# Mutating a minibinder against a glutamine amidotransferase

A tryptophan projects from a helix of the target, a glutamine amidotransferase from Alphaproteobacteria. In the starting design, a 91-residue minibinder, the first helix and first strand both touch this tryptophan, and the strand also pairs with a target strand through backbone hydrogen bonds.

Target sequence: MEGLKAYDIIILSDIGANTFLLPPDVWLRSKCVPNRLRLLKQWVEEGGNLIMMGGYFSFQGIDGKARWRKTPVEDTLPVTCFPWDDRIEIPEGAVAEVLEPGHVVMAGIEGAWPPILGVNEVELRDGAEVIARIPEEQGGHPLLVLGTHGAGRTAAWTSDIGPHWLSPAFCEWEGYARLWQNVLGWLVAR

Starting binder sequence: MSKLLKFILKLILKIKRIRFKAKKGKKNIMILFMEEDEDGEALIVLDIQYISSDPGGGLTIKITVYRENSDEPDEEIIEIDDDDEDYEFNF

This is the structural model for those sequences.
């Protein structure tokens, strides 16, 4: 983790805050080590770009076990985490509503998205830019949220990186690869 | 290799139009995630480096996979063009 400056982008997906915080030297061997959550926040402040992708062990997560709430890393995100199990399961499928179709991250992505089957429930920070959300009739939950922290850009993708919250159609959808390309490009554009 | 890791790697190979500033020692993207396969749960760290081949026009993607408790990372160096969508990883 000391080599964080080697990266332009860090992506956290389905990994809890304590898993990131606690290497084997601490939880297995009781050794003191630098606080990785503070180091990651500092890296973002200095221009590192961070995205958190949703899932059962992202944001607050199943039974609250991801536990990103009130960590230094949460301070960098364009959203905040609730203190409870934040999973919103949508077994009927949700077709995302694009709120900012003119944003650069949406370039070349048109038409209805394939369905998604779940998201983490999050609260927007002041100044956050919501690109897409779950339809209002299904709760209106933010799906893709962009922000900044210090010199860094940050994003929250509140659904999964892949299955199961992304339907098979979503996983096969060329728009998903395009969206990834656009978001990663936006994160490093300066 | 687990199904999730394969999915993520295939997605990365579709991302061909991203530019990073050239910088000595730069690895570009780190992806951290937990995966579960028949061998149990493991923390995976992906190092992904995008290398432009000037003026050859090709793109080289260097992918290194670190597994928790592994001393030796898996490493794959892939040259791709616009038609290279069916790549199979060796690890």
């Amino acid at each position: 983790m000391e080599g964080l400056k080697a990266y332009d982008i860090i992506i956290l997906s389905d990994i809890g805050a304590n898993t990131f915080l606690l290497p084997p030297d601490v939880w297995l061997r009781s050794k003191c080590v630098p606080n990785r959550l503070r180091l990651l926040k500092q890296w973002v402040e200095e221009g590192g770009n961070l995205i958190m992708m949703g899932g059962y062990f992202s944001f607050q997560g199943i039974d609250g076990k991801a536990r990103w709430r009130k960590t230094p890393v949460e301070d960098t995100l364009p959203v905040t985490c609730f203190p409870w199990d934040d999973r919103i399961e949508i077994p009927e499928g949700a077709v995302a509503e694009v709120l900012e179709p003119g944003h650069v991250v949406m370039a070349g992505i048109e038409g209805a998205w394939p369905p998604i089957l779940g998201v983490n429930e999050v609260e927007l920070r002041d100044g956050a830019e919501v690109i897409a959300r779950i339809p209002e009739e299904q709760g209106g939950h933010p799906l893709l949220v962009l922000g900044t922290h210090g010199a860094g850009r940050t994003a929250a993708w509140t659904s999964d990186i892949g299955p199961h919250w992304l339907s098979p159609a979503f996983c096969e959808w060329e728009g998903y690869a395009r969206l990834w390309q656009n978001v990663l490009g936006w994160l490093v554009a300066r | 290799m687990s199904k999730l890791l394969k999915f993520i790697l295939k997605l990365i190979l579709k991302i061909k139009r991203i530019r990073f500033k050239a910088k000595k020692g730069k690895k570009n993207i780190m992806i951290l995630f937990m995966e579960e396969d028949e061998d149990g749960e493991a923390l995976i760290v992906l190092d992904i480096q995008y290398i432009s081949s000037d003026p050859g026009g090709g793109l080289t993607i260097k992918i290194t996979v670190y597994r928790e408790n592994s001393d030796e990372p898996d490493e794959e160096i892939i040259e791709i063009d616009d038609d290279d969508e069916d790549y199979e990883f060796n690890f």

All structures and outcomes here are computed from models of the interface, not measured. Each design mutates the parent sequence, meaning the best binder so far.

Design 1. E68L replaces a binder loop glutamate that has no steady contact with the target. The predicted affinity trails that of the parent sequence. Leu68 makes no lasting contact either, and although some packing shifts elsewhere, the contacts do not explain the loss.

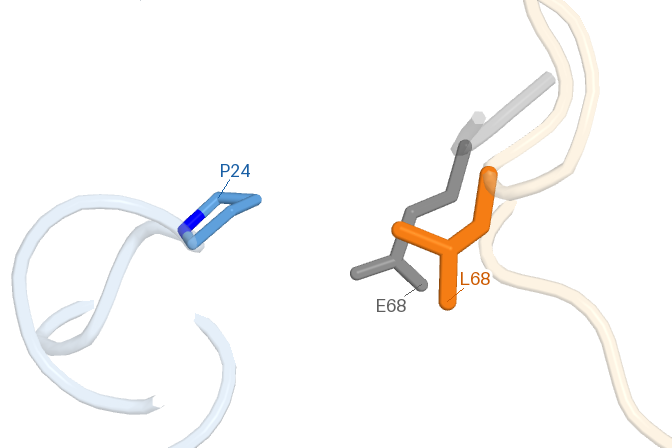
E68L near target Pro24, with the old side chain in gray, the new one in orange and the target in blue. These views use one predicted model apiece and draw its polar contacts as dashes; a bond that most other predictions lack is treated as absent in the text.

Design 2. L11A shortens a leucine of the binder helix that rests against target Tyr176, Ala177 and Trp180. Under this mutation, computed affinity goes down. Ala11 holds none of these contacts, probably because a methyl group cannot reach across the hydrophobic patch that leucine covers.

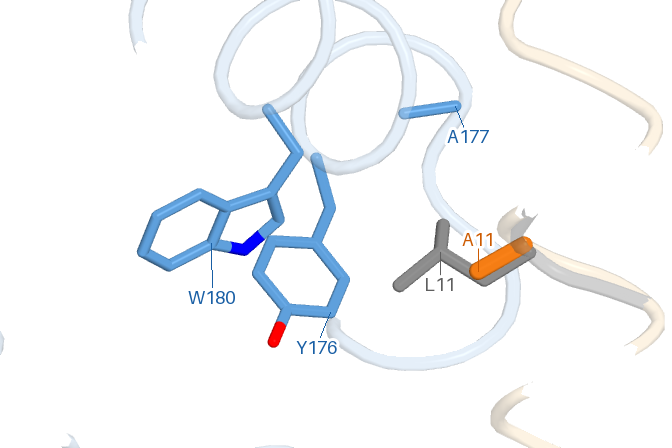
L11A beside target Tyr176, Ala177 and Trp180.

Design 3. I15F enlarges a binder helix residue that touches target Trp180 and Gln181. The likely effect is that binding gets weaker. Phe15 keeps both partners and adds target Leu184, but binder Ile18 loses that leucine and binder Lys16 loses its backbone hydrogen bond to Gln181. The ring may displace its neighbors.

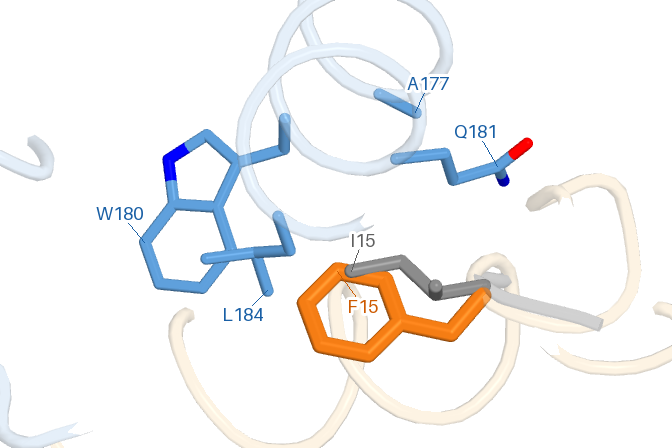
I15F among target Ala177, Trp180, Gln181 and Leu184.

Design 4. G25F+L32Y changes a loop glycine that grazes target Ala6 and a strand leucine lying against target Leu12, Ile15 and Phe20. The pair is predicted to weaken binding. Phe25 finds no stable partner, while Tyr32 keeps the leucine's contacts and adds target Ile10. Either lost loop flexibility or crowding by the tyrosine could be responsible.

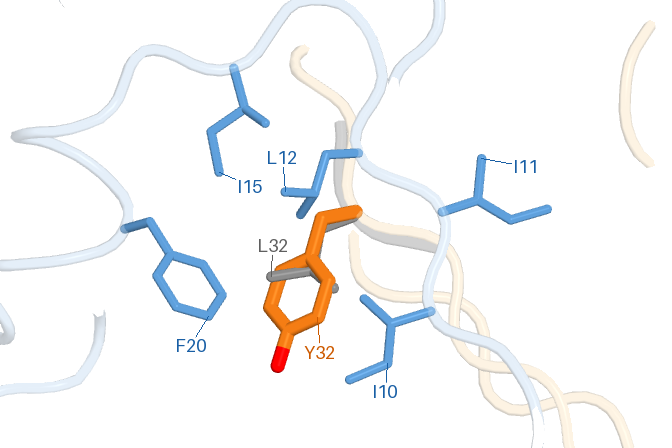
L32Y with target Ile10, Ile11, Leu12, Ile15 and Phe20.

Design 5. K14F+M30G alters both helix and strand. Binder Lys14 forms a salt bridge with target Glu174 and touches Ala177, while binder Met30 leans on target Tyr7 and pairs with the backbone of Ile9 and Ile11. This binder is expected to stick worse than the parent sequence. Its pose changes, with Phe14 on target Ala177 and Trp180 and Gly30 paired with target Asp8 and Ile9. Glycine may loosen the strand, but the lost salt bridge could also matter.

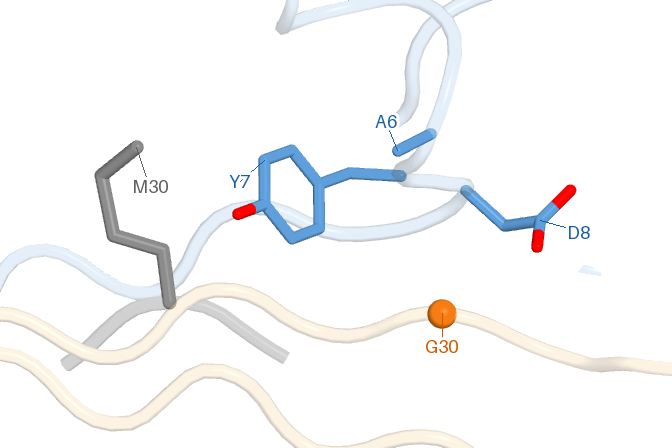
M30G near target Ala6, Tyr7 and Asp8, with the old binder laid onto the new pose.

Design 6. L11F+K14R changes the leucine on target Tyr176, Ala177 and Trp180, along with the lysine paired with target Glu174. The modelled affinity falls short of the parent sequence's. Phe11 touches the same residues as leucine, while Arg14 trades the salt bridge for a hydrogen bond to the backbone of target Trp173. That trade or the ring's bulk may be the cost.

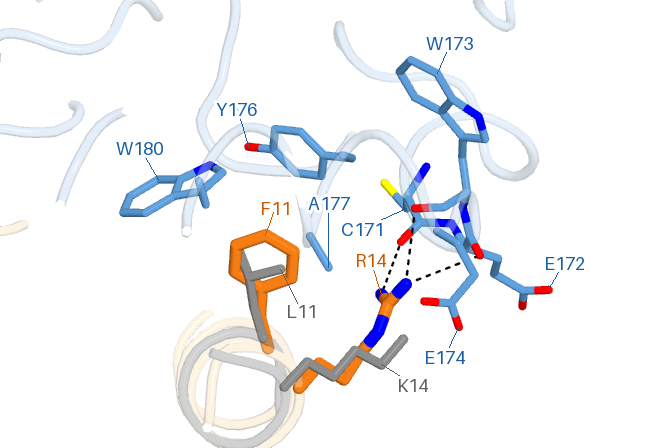
L11F+K14R facing target Trp173, Glu174, Tyr176, Ala177 and Trp180.

Design 7. F7E+D47W replaces a helix phenylalanine touching target Gly162, Cys171 and Tyr176, and a second-strand aspartate hydrogen-bonded to target Tyr7. Predicted affinity holds roughly steady, and the parent sequence is retained. Glu7 touches target Pro163 instead, and Trp47 lies against Tyr7 without the hydrogen bond. Both positions may be tolerant, or the effects may cancel.

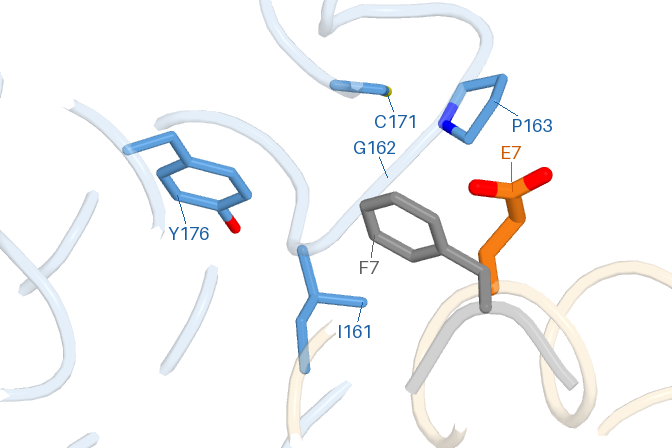
F7E beside target Ile161, Gly162, Pro163, Cys171 and Tyr176.

Design 8. L32Y, now alone, replaces the leucine against target Leu12, Ile15 and Phe20. The predicted effect is weaker binding. Tyr32 again reaches target Ile10 and preserves the backbone pairing, so an added contact need not help. Its larger, hydroxyl-bearing ring probably fits this nonpolar site less well than leucine.

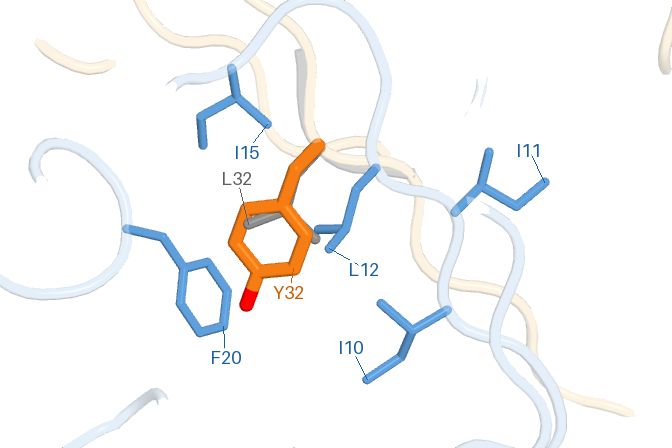
L32Y amid target Ile10, Ile11, Leu12, Ile15 and Phe20.

Design 9. K14P+E68G removes the lysine that contacts target Glu174 and Ala177, and the loop glutamate with no regular partner. Together they weaken binding in the model. Pro14 makes only a backbone hydrogen bond to target Gln181, Gly68 stays unengaged, and binder Ile15 leaves target Trp180. Proline plausibly distorts the helix as well as removing the salt bridge, though its effect is not isolated.

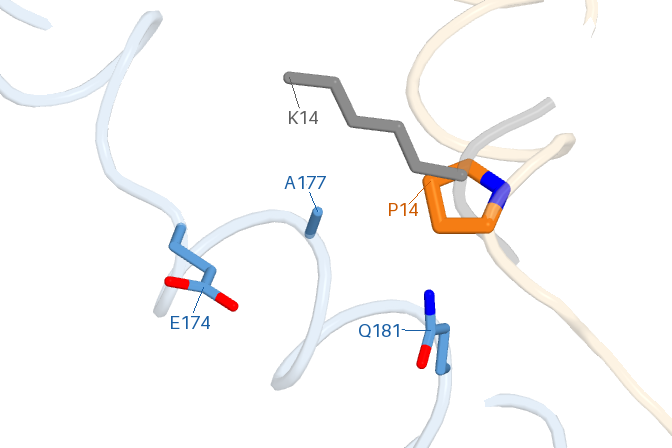
K14P near target Glu174, Ala177 and Gln181.

Design 10. N28K replaces a strand asparagine that pairs with the backbone of target Asp8 and Ile9 and also hydrogen-bonds to Asp8 through its side chain. The binder bearing it is predicted to stick better, and becomes the parent sequence. Lys28 keeps the pairing and lies along target Ala6 and Tyr7. Its long side chain may pack better, and its charge may suit nearby Asp8, although no salt bridge appears.

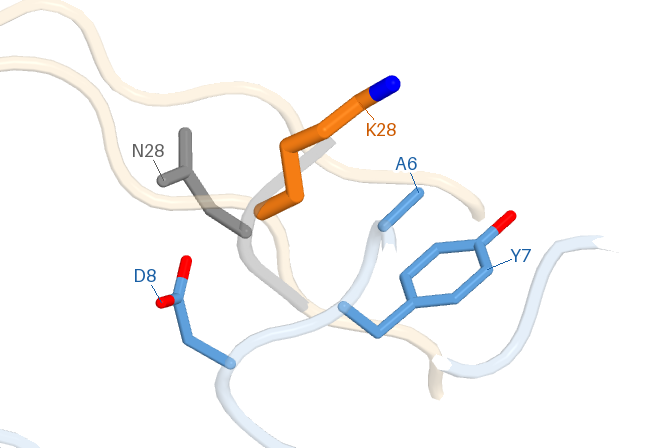
N28K alongside target Ala6, Tyr7 and Asp8.

Design 11. I31E+D47V changes a strand isoleucine touching target Ile11 and Trp180, and the aspartate bonded to target Tyr7. The computed affinity trails far behind that of the parent sequence. Glu31 retains only Ile11, and Val47 loses hold of Tyr7. A carboxylate among hydrophobic side chains is a likely penalty, but either mutation could contribute.

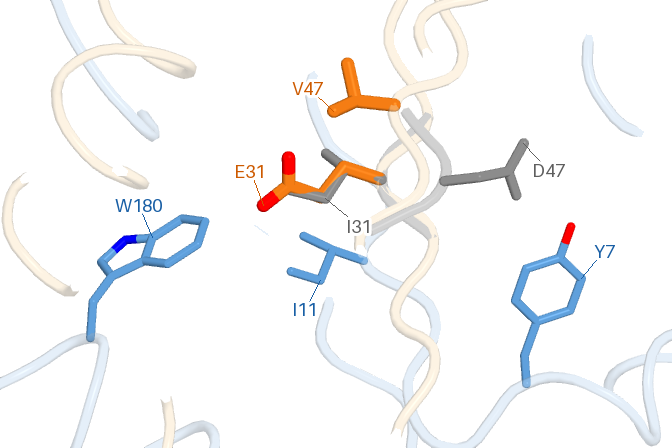
I31E+D47V with target Tyr7, Ile11 and Trp180.

Design 12. M34L replaces a strand methionine that pairs with the backbone of target Asp14 and touches target Ile15 and Thr19. Under this mutation, expected affinity drops. Leu34 merely brushes target Ser13 and Asp14, and the backbone bond is gone. The shorter, branched side chain seems unable to settle where flexible methionine does.

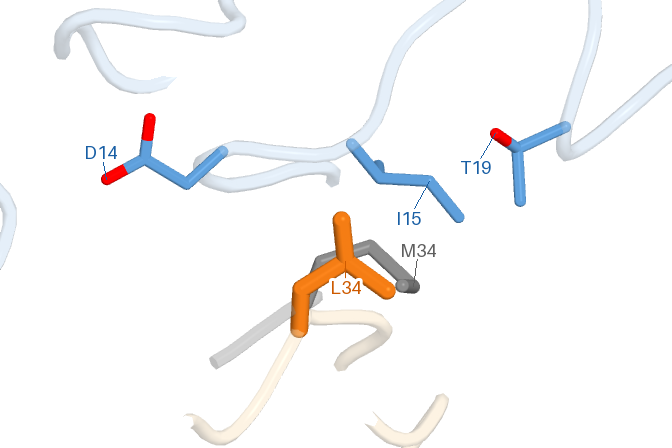
M34L near target Asp14, Ile15 and Thr19.

Design 13. D47S shrinks the aspartate that touches and hydrogen-bonds to target Tyr7. The likely effect is that binding gets neither appreciably stronger nor weaker, and the mutation is not carried forward. Ser47 makes the same contacts, suggesting that a negative charge is unnecessary here.

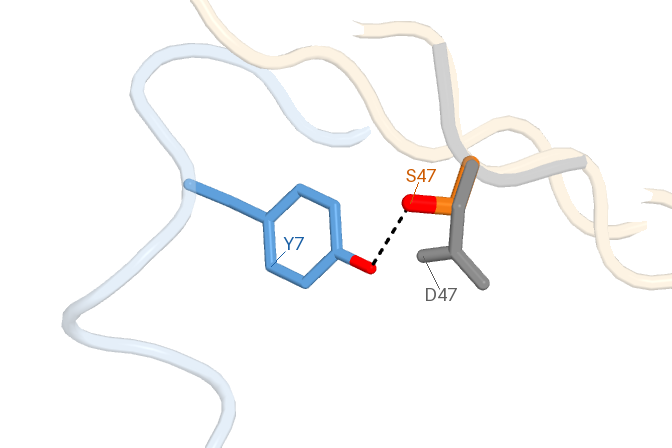
D47S beside target Tyr7.

Design 14. L32V+L43M changes the leucine against target Leu12, Ile15 and Phe20, and a second-strand leucine that just reaches target Ile15. The combination weakens predicted binding. Val32 keeps the same partners and Met43 settles against Ile15, but binder Met34 loses target Thr19. Valine may underfill the site, or the new methionine may disturb it.

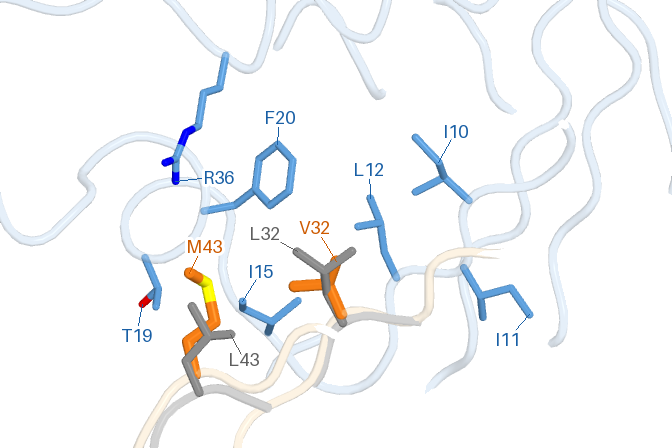
L32V+L43M with target residues including Leu12, Ile15, Thr19 and Phe20.

Design 15. A22E+K27L replaces a helix alanine with no steady target contact and a strand lysine that now only skims target Asp8. This binder is expected to stick better than the parent sequence, and takes its place. Glu22 forms a salt bridge with target Arg178, while Leu27 nestles against target Asp8, Ile9, Leu184 and Val188. Binder Arg19 also gains a hydrogen bond to target Gln181. Charge pairing and hydrophobic burial may both help, but their shares cannot be separated.

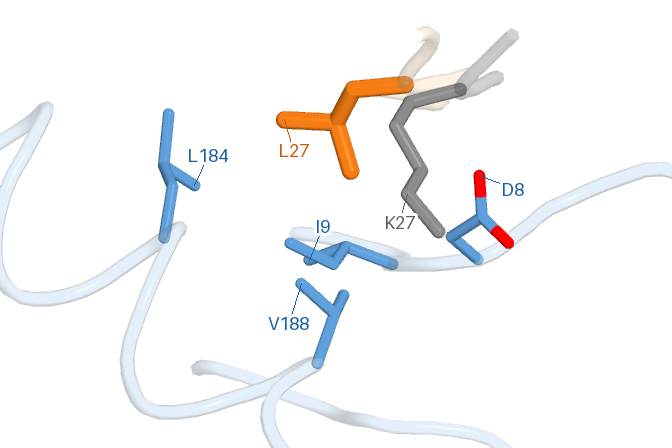
K27L among target Asp8, Ile9, Leu184 and Val188.

Design 16. K28G removes the lysine side chain lying on target Tyr7. The predicted affinity is below that of the parent sequence. Gly28 retains the backbone bonds to target Asp8 and Ile9 but loses Tyr7. Pairing alone thus seems insufficient, and glycine may also make the strand too flexible.

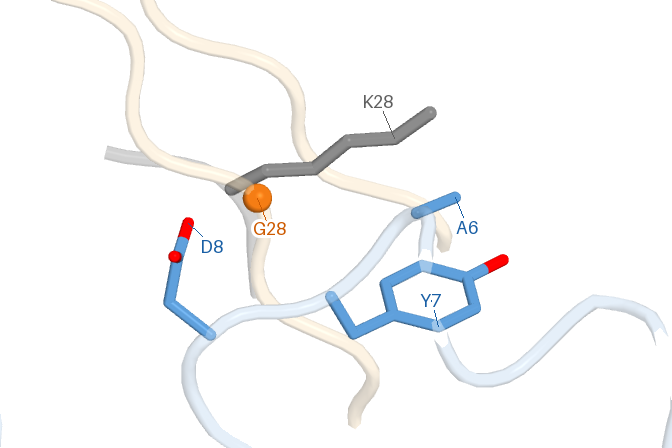
K28G alongside target Ala6, Tyr7 and Asp8.

The best binder overall is design 15, which carries A22E+K27L+N28K. Its interface is modelled with confidence, and it is predicted to bind far better than the starting design.

Final binder sequence: MSKLLKFILKLILKIKRIRFKEKKGKLKIMILFMEEDEDGEALIVLDIQYISSDPGGGLTIKITVYRENSDEPDEEIIEIDDDDEDYEFNF

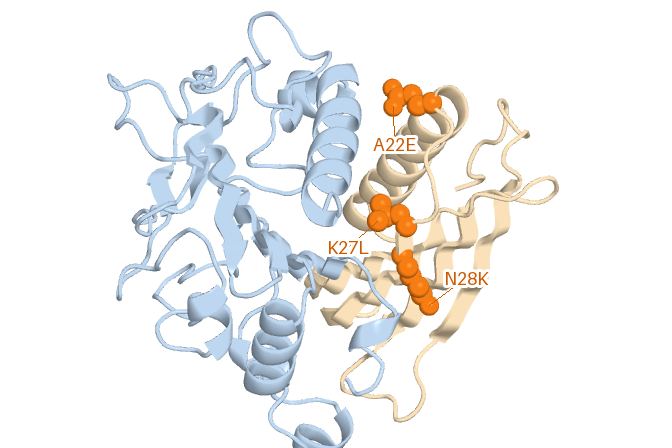
The final complex, with the target in pale blue, the binder in pale orange and the side chains from A22E+K27L+N28K as orange spheres.

Against this target, the predictions favor a binder strand, positions 28 to 34, paired with the target backbone from Asp8 to Asp14. They prefer lysine at 28 against target Tyr7, leucine over tyrosine at 32, and flexible methionine at 34. Paired mutations also suggest keeping methionine at 30 and a hydrophobic residue at 31. On the second strand, either aspartate or serine at 47 can bond to target Tyr7.

On the binder helix, the predictions favor medium-sized aliphatic side chains at 11 and 15 against target Trp180. Glutamate at 22, facing target Arg178, is favored in combination with leucine at 27, facing target Ile9, Leu184 and Val188. Lysine remains the safest choice at 14, although it is never mutated alone and its salt bridge is absent from the final model.

The predictions disfavor trimming binder Leu11, placing aromatic rings at 15 or 32, and putting glycine in the pairing strand. Less certainly, they also argue against proline in the helix and a charge at 31.